Substitutions in a minibinder against dTDP-4-dehydrorhamnose 3,5-epimerase

The target is dTDP-4-dehydrorhamnose 3,5-epimerase from Protaetiibacter larvae.

Target sequence: MVTSSAPLPEPVFEDLAFPGTKLVKHRVVAYNNSILVEALREGWSGLYADSIEHLYWIVTHRGVLRDWGQHEYTTDRYSVVYGDIEVALADGREDSPTHGQVIVVPLSAERGEGLLIPPGVWHTFRTTTDTAVLLNAKSPSYNPDNVDKVKKPINNSFGFTWSD

Starting binder: MIRRDDGEWELEMSFKELKKFVKSFSDEEIERILKRLSSSTDPEAKAILAVFESAFLFFYGSKDMTPEEIAEKFEKAAGGLK

Structure prediction before any mutation:
Amino acid sequence: MVTSSAPLPEPVFEDLAFPGTKLVKHRVVAYNNSILVEALREGWSGLYADSIEHLYWIVTHRGVLRDWGQHEYTTDRYSVVYGDIEVALADGREDSPTHGQVIVVPLSAERGEGLLIPPGVWHTFRTTTDTAVLLNAKSPSYNPDNVDKVKKPINNSFGFTWSD
Amino acid sequence: MIRRDDGEWELEMSFKELKKFVKSFSDEEIERILKRLSSSTDPEAKAILAVFESAFLFFYGSKDMTPEEIAEKFEKAAGGLK
């Protein structure tokens, strides 16, 4: 029996190499032959205290390539809710000690993994399973009248190529 | 939902839209959806299941249910529809 009186845990964060970029660990609960990833809950504090009112689910498949993106004022909060992905990050912030570096962060739904990506950090991803589902909770909320996204081609940007 | 040319698809919702969407299903309908999708071996069904699970988990979480309580609720539905 699940007790309902226990305090609800919030996500745990680990700093990554690029300042402000964090690995996020969400609670994962097994049920049947599947898992549930608690990617978002109202009332979480800290880095989730911003008003997050808009959500994106992205279903991606092996072999699909995506162009790089970055935001001027938007923070992305990635949560993998099915499968495994790799997120490539390129630090485009001119004042950052890691400016110009590229790293790759593997994320798995089974480990409850997510990623907080601050403005100015370029990002793209691919699935390392046949299919993956990503939930992205952005702050500030999406404004269709003022889309905050800059793109670069996946080919030949930042000297990066996905490894085999 | 928006299907892209490369076989990816995206779903975008505000919290208000998500709450209205989930409220449009009875508990029985939610259970039926989850059981049907969970019994499928189609990879597309598994992806759709994950979208529904995360949406319903957020909705029931807003009613102060723990993830464990929500999982137990979903397991009961799956066991009852053999």
């Amino acid at each position: 029996m699940v007790t309902s009186s226990a305090p609800l845990p919030e996500p745990v964060f680990e700093d990554l190499a690029f300042p402000g970029t964090k690995l996020v660990k969400h609670r994962v609960v097994a049920y049947n032959n599947s898992i549930l990833v608690e990617a978002l809950r109202e009332g979480w504090s800290g880095l989730y205290a911003d008003s997050i009112e808009h959500l994106y689910w992205i279903v991606t498949h092996r072999g699909v390539l995506r162009d790089w993106g970055q935001h001027e004022y938007t923070t992305d909060r990635y949560s993998v809710v099915y499968g495994d992905i790799e997120v490539a990050l390129a630090d485009g912030r001119e004042d950052s000690p890691t400016h110009g570096q590229v790293i790759v962060v593997p994320l798995s739904a089974e480990r409850g993994e997510g990623l907080l990506i601050p403005p100015g950090v370029w990002h793209t991803f691919r699935t390392t399973t046949d299919t993956a589902v990503l939930l992205n909770a952005k702050s500030p909320s999406y404004n269709p009248d003022n889309v905050d996204k800059v793109k670069k081609p996946i080919n030949n940007s930042f000297g990066f190529t996905w490894s085999d | 939902m928006i299907r892209r040319d490369d076989g990816e698809w995206e779903l975008e919702m505000s919290f208000k839209e998500l709450k209205k969407f989930v409220k449009s299903f009875s508990d029985e309908e939610i259970e039926r959806i989850l059981k049907r999708l969970s019994s499928s071996t189609d990879p597309e069904a598994k992806a759709i299941l994950a979208v529904f699970e995360s949406a319903f988990l957020f909705f029931y979480g807003s009613k102060d249910m723990t993830p464990e309580e929500i999982a137990e609720k979903f397991e009961k539905a799956a066991g009852g529809l053999k």

All structures and binding effects here are computed, and none has been measured.

Trial 1. Is predicted binding tighter or looser after Ser14Thr/Leu57Ile in the binder? Result: Tighter. On the binder's second strand, Thr14 rests against target His54, which serine only grazed. In helix 3, Ile57 keeps leucine's contacts with target Leu36 and Glu38. Threonine's extra methyl may improve the fit, though neither substitution is tested alone. This variant becomes the current lead.

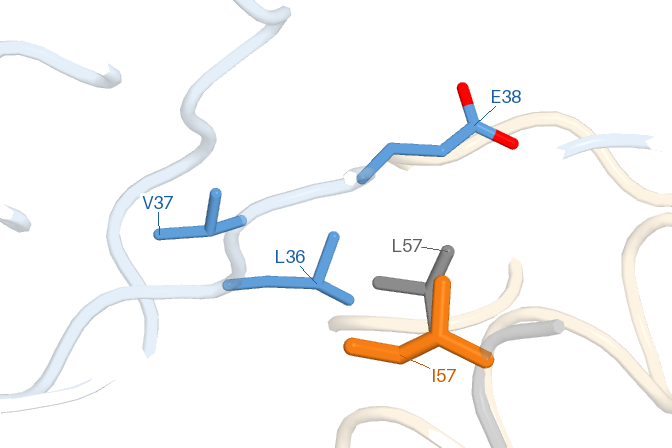
Binder Leu57Ile beside target Leu36, Val37 and Glu38, with the old side chain gray, the new one orange and target residues blue. Here and below, any dashes link polar atoms that lie close in one sampled model; the text follows the consensus of the predictions, so the two can differ.

Trial 2. Does Leu18Thr/Ala77Leu weaken or strengthen the binder's modelled grip? Result: It weakens it. Leu18, in helix 1, touches target Leu55 and Trp57, whereas the smaller, more polar threonine reaches only Leu55. Position 77 makes no lasting target contact either way, so reduced cover of the tryptophan is a plausible cause. The current lead stays.

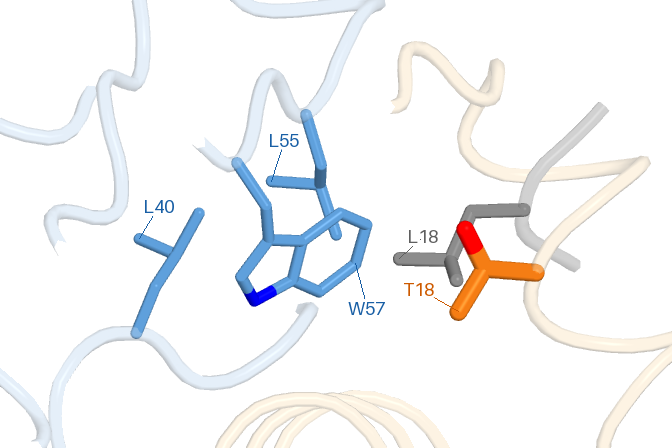
Binder Leu18Thr with target Leu40, Leu55 and Trp57.

Trial 3. Does Glu12Ser/Ala55Ile/Glu75Asp damage the predicted interface? Result: No, binding likely holds. Ser12 stays against target Tyr56, and Ile55 in helix 3 meets target Trp57, which alanine hardly reached. In helix 4, the shorter Asp75 keeps target Asn32 but loses Tyr31. Gains and losses may cancel, and nothing is carried forward.

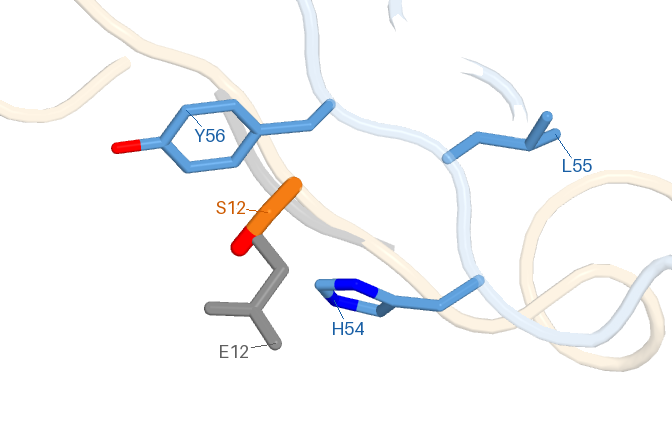
Binder Glu12Ser with target His54, Leu55 and Tyr56.

Trial 4. Might Leu11Phe/Ala71Pro be expected to bind more poorly? Result: Yes, far poorer binding is expected. Phe11 retains leucine's backbone hydrogen bond and side-chain contact with target Trp57. Pro71 still touches target Val29 but loses Tyr31. Proline lacks a backbone NH and may distort helix 4, while phenylalanine may crowd its site. Both are dropped.

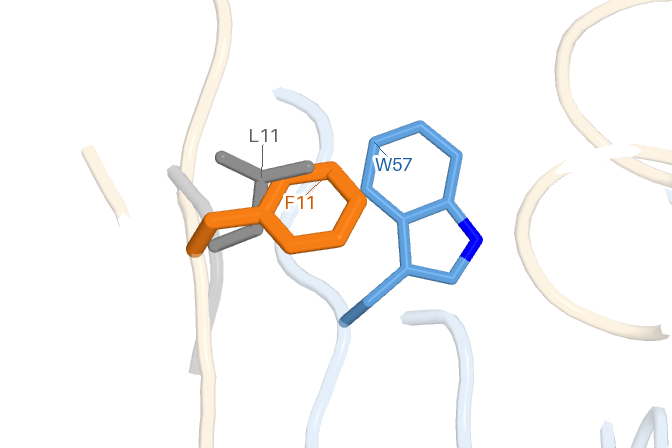
Binder Leu11Phe with target Trp57.

Trial 5. What happens to predicted binding with Leu11Met/Glu75Ile? Result: It gets weaker. Met11 preserves the strand's contacts with target Trp57, while Ile75 keeps target Tyr31 but gives up Asn32. A hydrophobic side chain may suit that polar neighbour poorly, or flexible methionine may fit less snugly than leucine. The current lead stands.

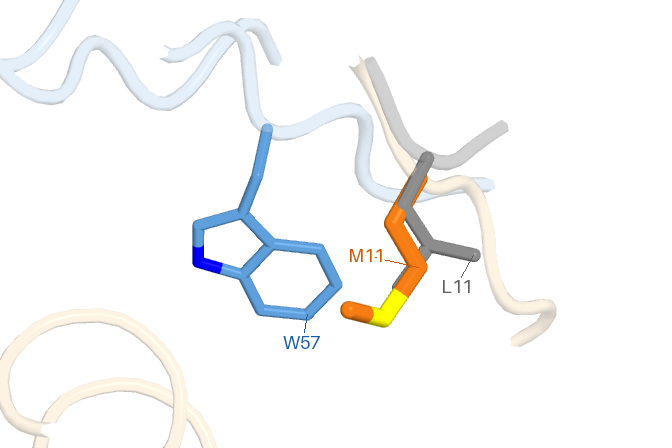
Binder Leu11Met with target Trp57.

Trial 6. Does Glu12Asp/Glu44Tyr/Met65Gln give better predicted affinity than the current lead? Result: No, much poorer affinity. Asp12 adds a hydrogen bond to target His54, Tyr44 in helix 3 settles against target His61, and Gln65 keeps the loop's backbone bond to target Arg41. These contacts do not explain the decline, although binder Met13 and Phe15 lose hydrophobic contacts with target Trp57 and Leu40, respectively. The variant is set aside.

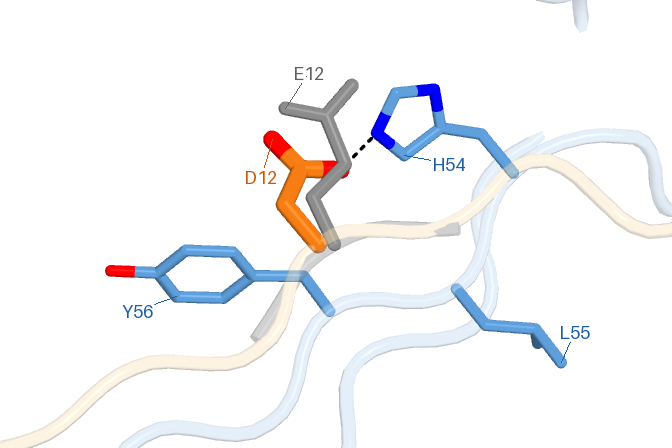
Binder Glu12Asp with target His54, Leu55 and Tyr56.

Trial 7. Is modelled binding tighter or looser after Met65Val/Glu75Gln? Result: Far looser. Val65 loses the backbone hydrogen bond to target Arg41, perhaps because its branching alters the loop. Gln75 touches target Tyr31 but, like isoleucine earlier, no longer Asn32. Either loss could matter, and neither substitution is kept.

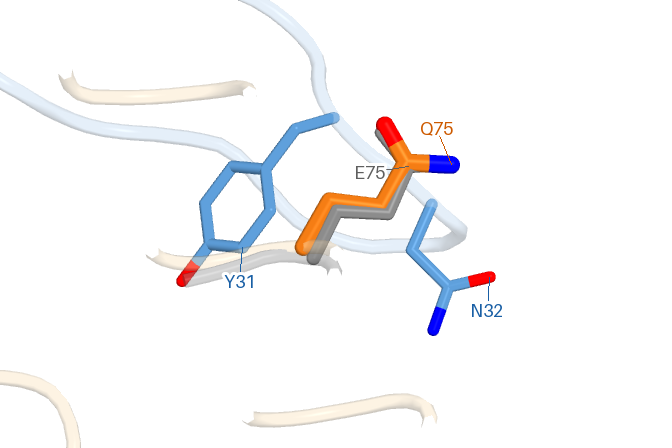
Binder Glu75Gln with target Tyr31 and Asn32.

Trial 8. Is Lys46Leu/Val51Trp predicted to weaken or strengthen the grip? Result: It weakens it greatly. Both helix 3 positions keep their partners, with Leu46 against target Tyr82 and Trp51 against target Trp57. However, binder Leu18 loses target Leu55, which suggests that the bulky indole disturbs nearby packing. The current lead is unchanged.

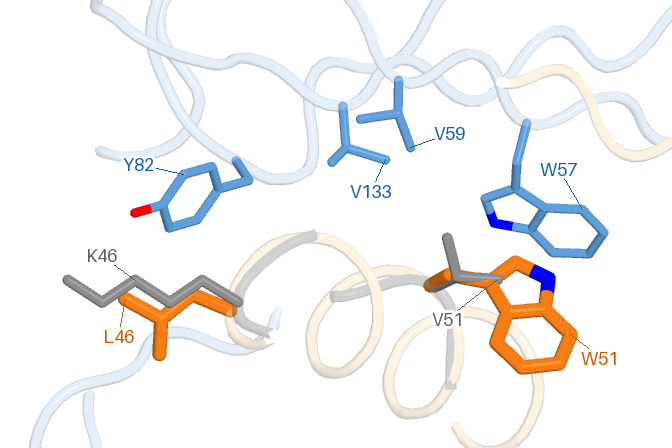
Binder Val51Trp and Lys46Leu with target Trp57, Val59, Tyr82 and Val133.

Trial 9. Would Glu8Ile/Ser62Phe/Pro67Ala damage the interface? Result: Yes, predicted binding suffers badly. On the second strand, Glu8 forms a hydrogen bond with target Thr60 and a salt bridge with target Arg66. Isoleucine can make neither and retains only target Val64. Phe62 gains a backbone bond to target Arg41 as binder Gly61 loses one, and Ala67 gives up target Arg27. The lost polar pairings probably contribute, and all three substitutions are discarded.

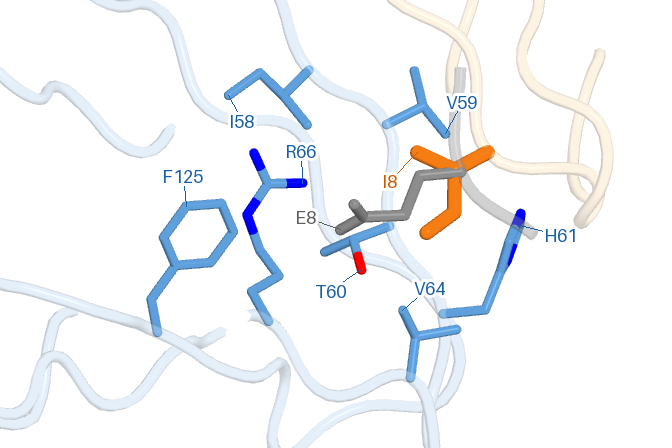
Binder Glu8Ile with target Ile58, Val59, Thr60, His61, Val64, Arg66 and Phe125.

Trial 10. Should Met13His/Phe15Tyr/Val51Trp be expected to bind more poorly? Result: Yes, much more poorly. His13 keeps its backbone bond to target Leu55 and its contact with Trp57. Tyr15, in helix 1, loses target Leu40 but hydrogen-bonds to Glu42. Trp51 still meets target Trp57, but binder Leu11 no longer does. Crowding by tryptophan would fit trial 8 too, though added polarity may also cost. The current lead remains.

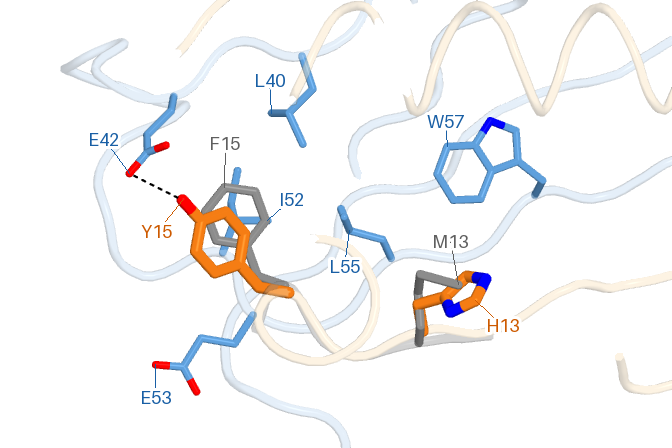
Binder Phe15Tyr and Met13His with target Leu40, Glu42, Ile52, Glu53, Leu55 and Trp57.

Trial 11. How does computed binding respond to Lys19Arg/Glu44Leu? Result: It gets weaker. Arg19 preserves helix 1's salt bridge with target Glu42, and Leu44 loses only a faint contact with target His61. These changes explain little, although binder helix 4 also loses contacts with target Tyr31 and Asn32. Neither substitution is retained.

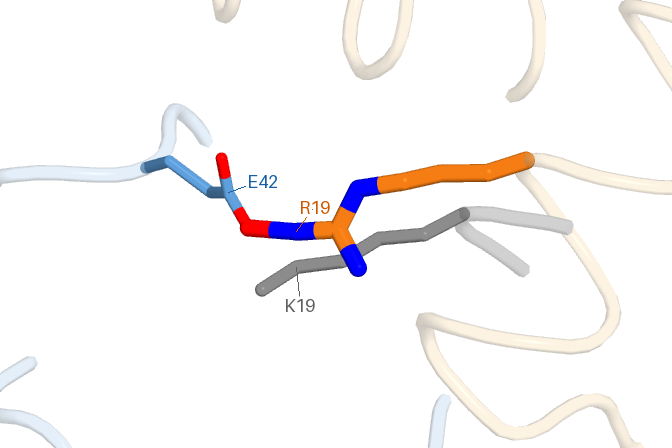
Binder Lys19Arg with target Glu42.

Trial 12. Does Ala55Ile/Phe56Leu give better predicted affinity than the current lead? Result: Yes, better affinity. Ile55 brings a larger hydrophobic surface against target Trp57, while position 56 has no stable target contact before or after. Ile55 brought no net gain in trial 3, so its companions seem to matter, and Leu56 may help the helix settle. This becomes the current lead.

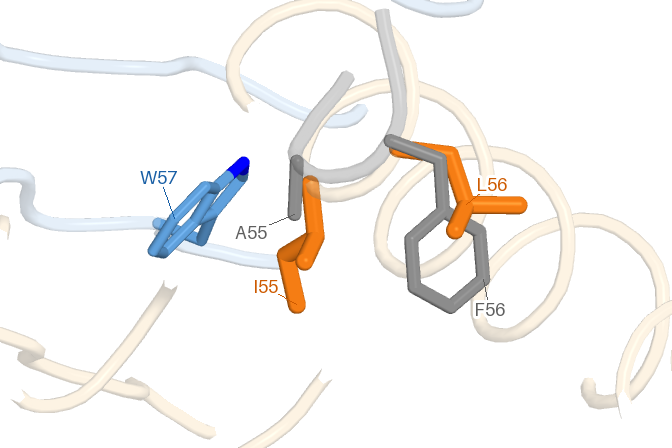
Binder Ala55Ile and Phe56Leu with target Trp57.

Trial 13. Is predicted binding tighter or looser after Asp6Glu/Glu12Ser? Result: Neither, really. Loop position 6 only brushes target Val64 with either acid. In the current lead, Glu12 hydrogen-bonds to target His54 and Tyr56, whereas serine simply lies against Tyr56. Those bonds appear dispensable, perhaps because water can replace them. The current lead stays.

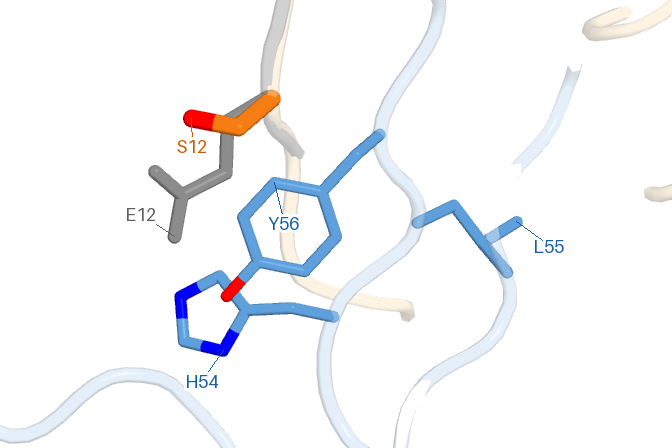
Binder Glu12Ser with target His54, Leu55 and Tyr56.

Trial 14. Does Asp5Arg/Glu12Ser/Phe15Ile weaken or strengthen the modelled grip? Result: It strengthens it. Ile15 keeps the backbone bond to target Glu53 and contacts with Glu53 and Leu55, but sheds Leu40, Glu42 and Ile52. Ser12 again gives up its position's side-chain hydrogen bonds. On the first strand, Arg5 approaches the like-charged target Arg66, where aspartate made no contact. The contacts do not account for the gain. All three substitutions enter the current lead.

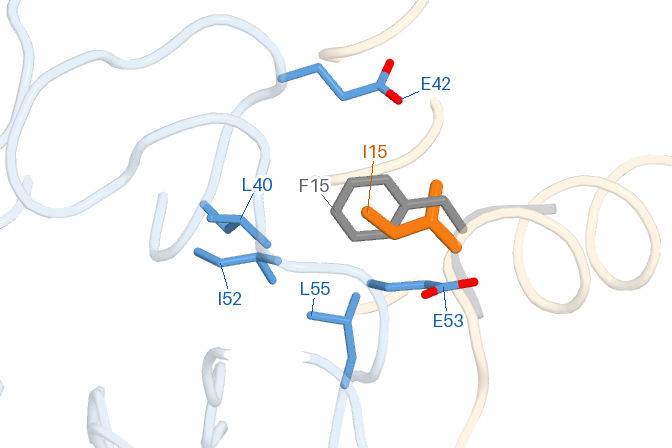
Binder Phe15Ile with target Leu40, Glu42, Ile52, Glu53 and Leu55.

Trial 15. Does Glu10Val/Phe74Met damage the predicted interface? Result: No, binding likely holds. Val10, well suited to a strand, keeps target Ile58 and adds Tyr56. In helix 4, Met74 keeps target Tyr31 but loses Leu36. One hydrophobic contact may offset the other, and the current lead is retained.

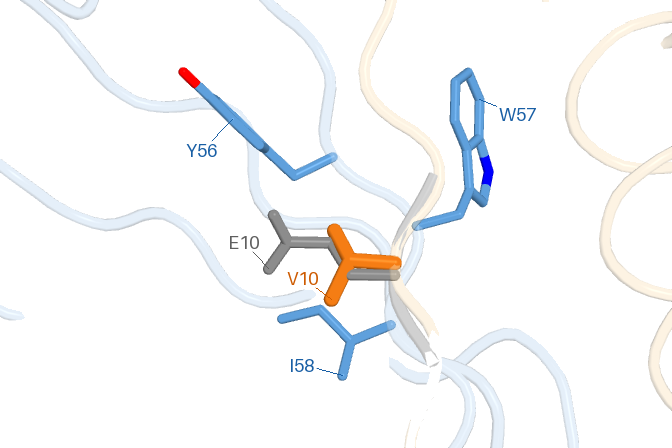
Binder Glu10Val with target Tyr56, Trp57 and Ile58.

The best design comes from trial 14 and carries Asp5Arg/Glu12Ser/Ser14Thr/Phe15Ile/Ala55Ile/Phe56Leu/Leu57Ile. It is predicted to bind far better than the starting binder, with a confidently modelled interface.

Final binder: MIRRRDGEWELSMTIKELKKFVKSFSDEEIERILKRLSSSTDPEAKAILAVFESILIFFYGSKDMTPEEIAEKFEKAAGGLK

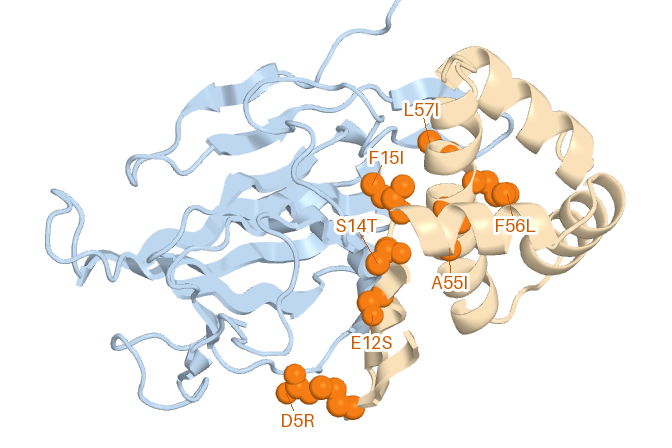
The whole final complex, with the target pale blue, the binder pale orange and side chains that differ from the start as orange spheres.

For this target, the predictions favor a binder strand whose backbone, at positions 9, 11 and 13 and adjoining position 15, pairs with target Val59, Trp57, Leu55 and Glu53. They favor medium-sized hydrophobic side chains around target Trp57, supplied by binder Leu11, Met13, Leu18, Val51 and Ile55. Binder Ile57, Phe58, Ala71 and Phe74 extend the packing across target Tyr31, Leu36 and Leu40.

Among polar contacts, the favored designs keep binder Glu8 paired with target Thr60 and Arg66, Lys19 with target Glu42, and Glu68 with target Arg27. They also keep backbone bonds from binder Gly61 and Met65 to target Arg41, and an acid at position 75 beside target Asn32. Serine suffices at binder position 12.

The predictions discourage tryptophan at binder position 51, proline at 71, threonine at 18, isoleucine at 8, and replacing Leu11 or Met65. Each was tried only alongside other substitutions, so its individual cost remains an inference.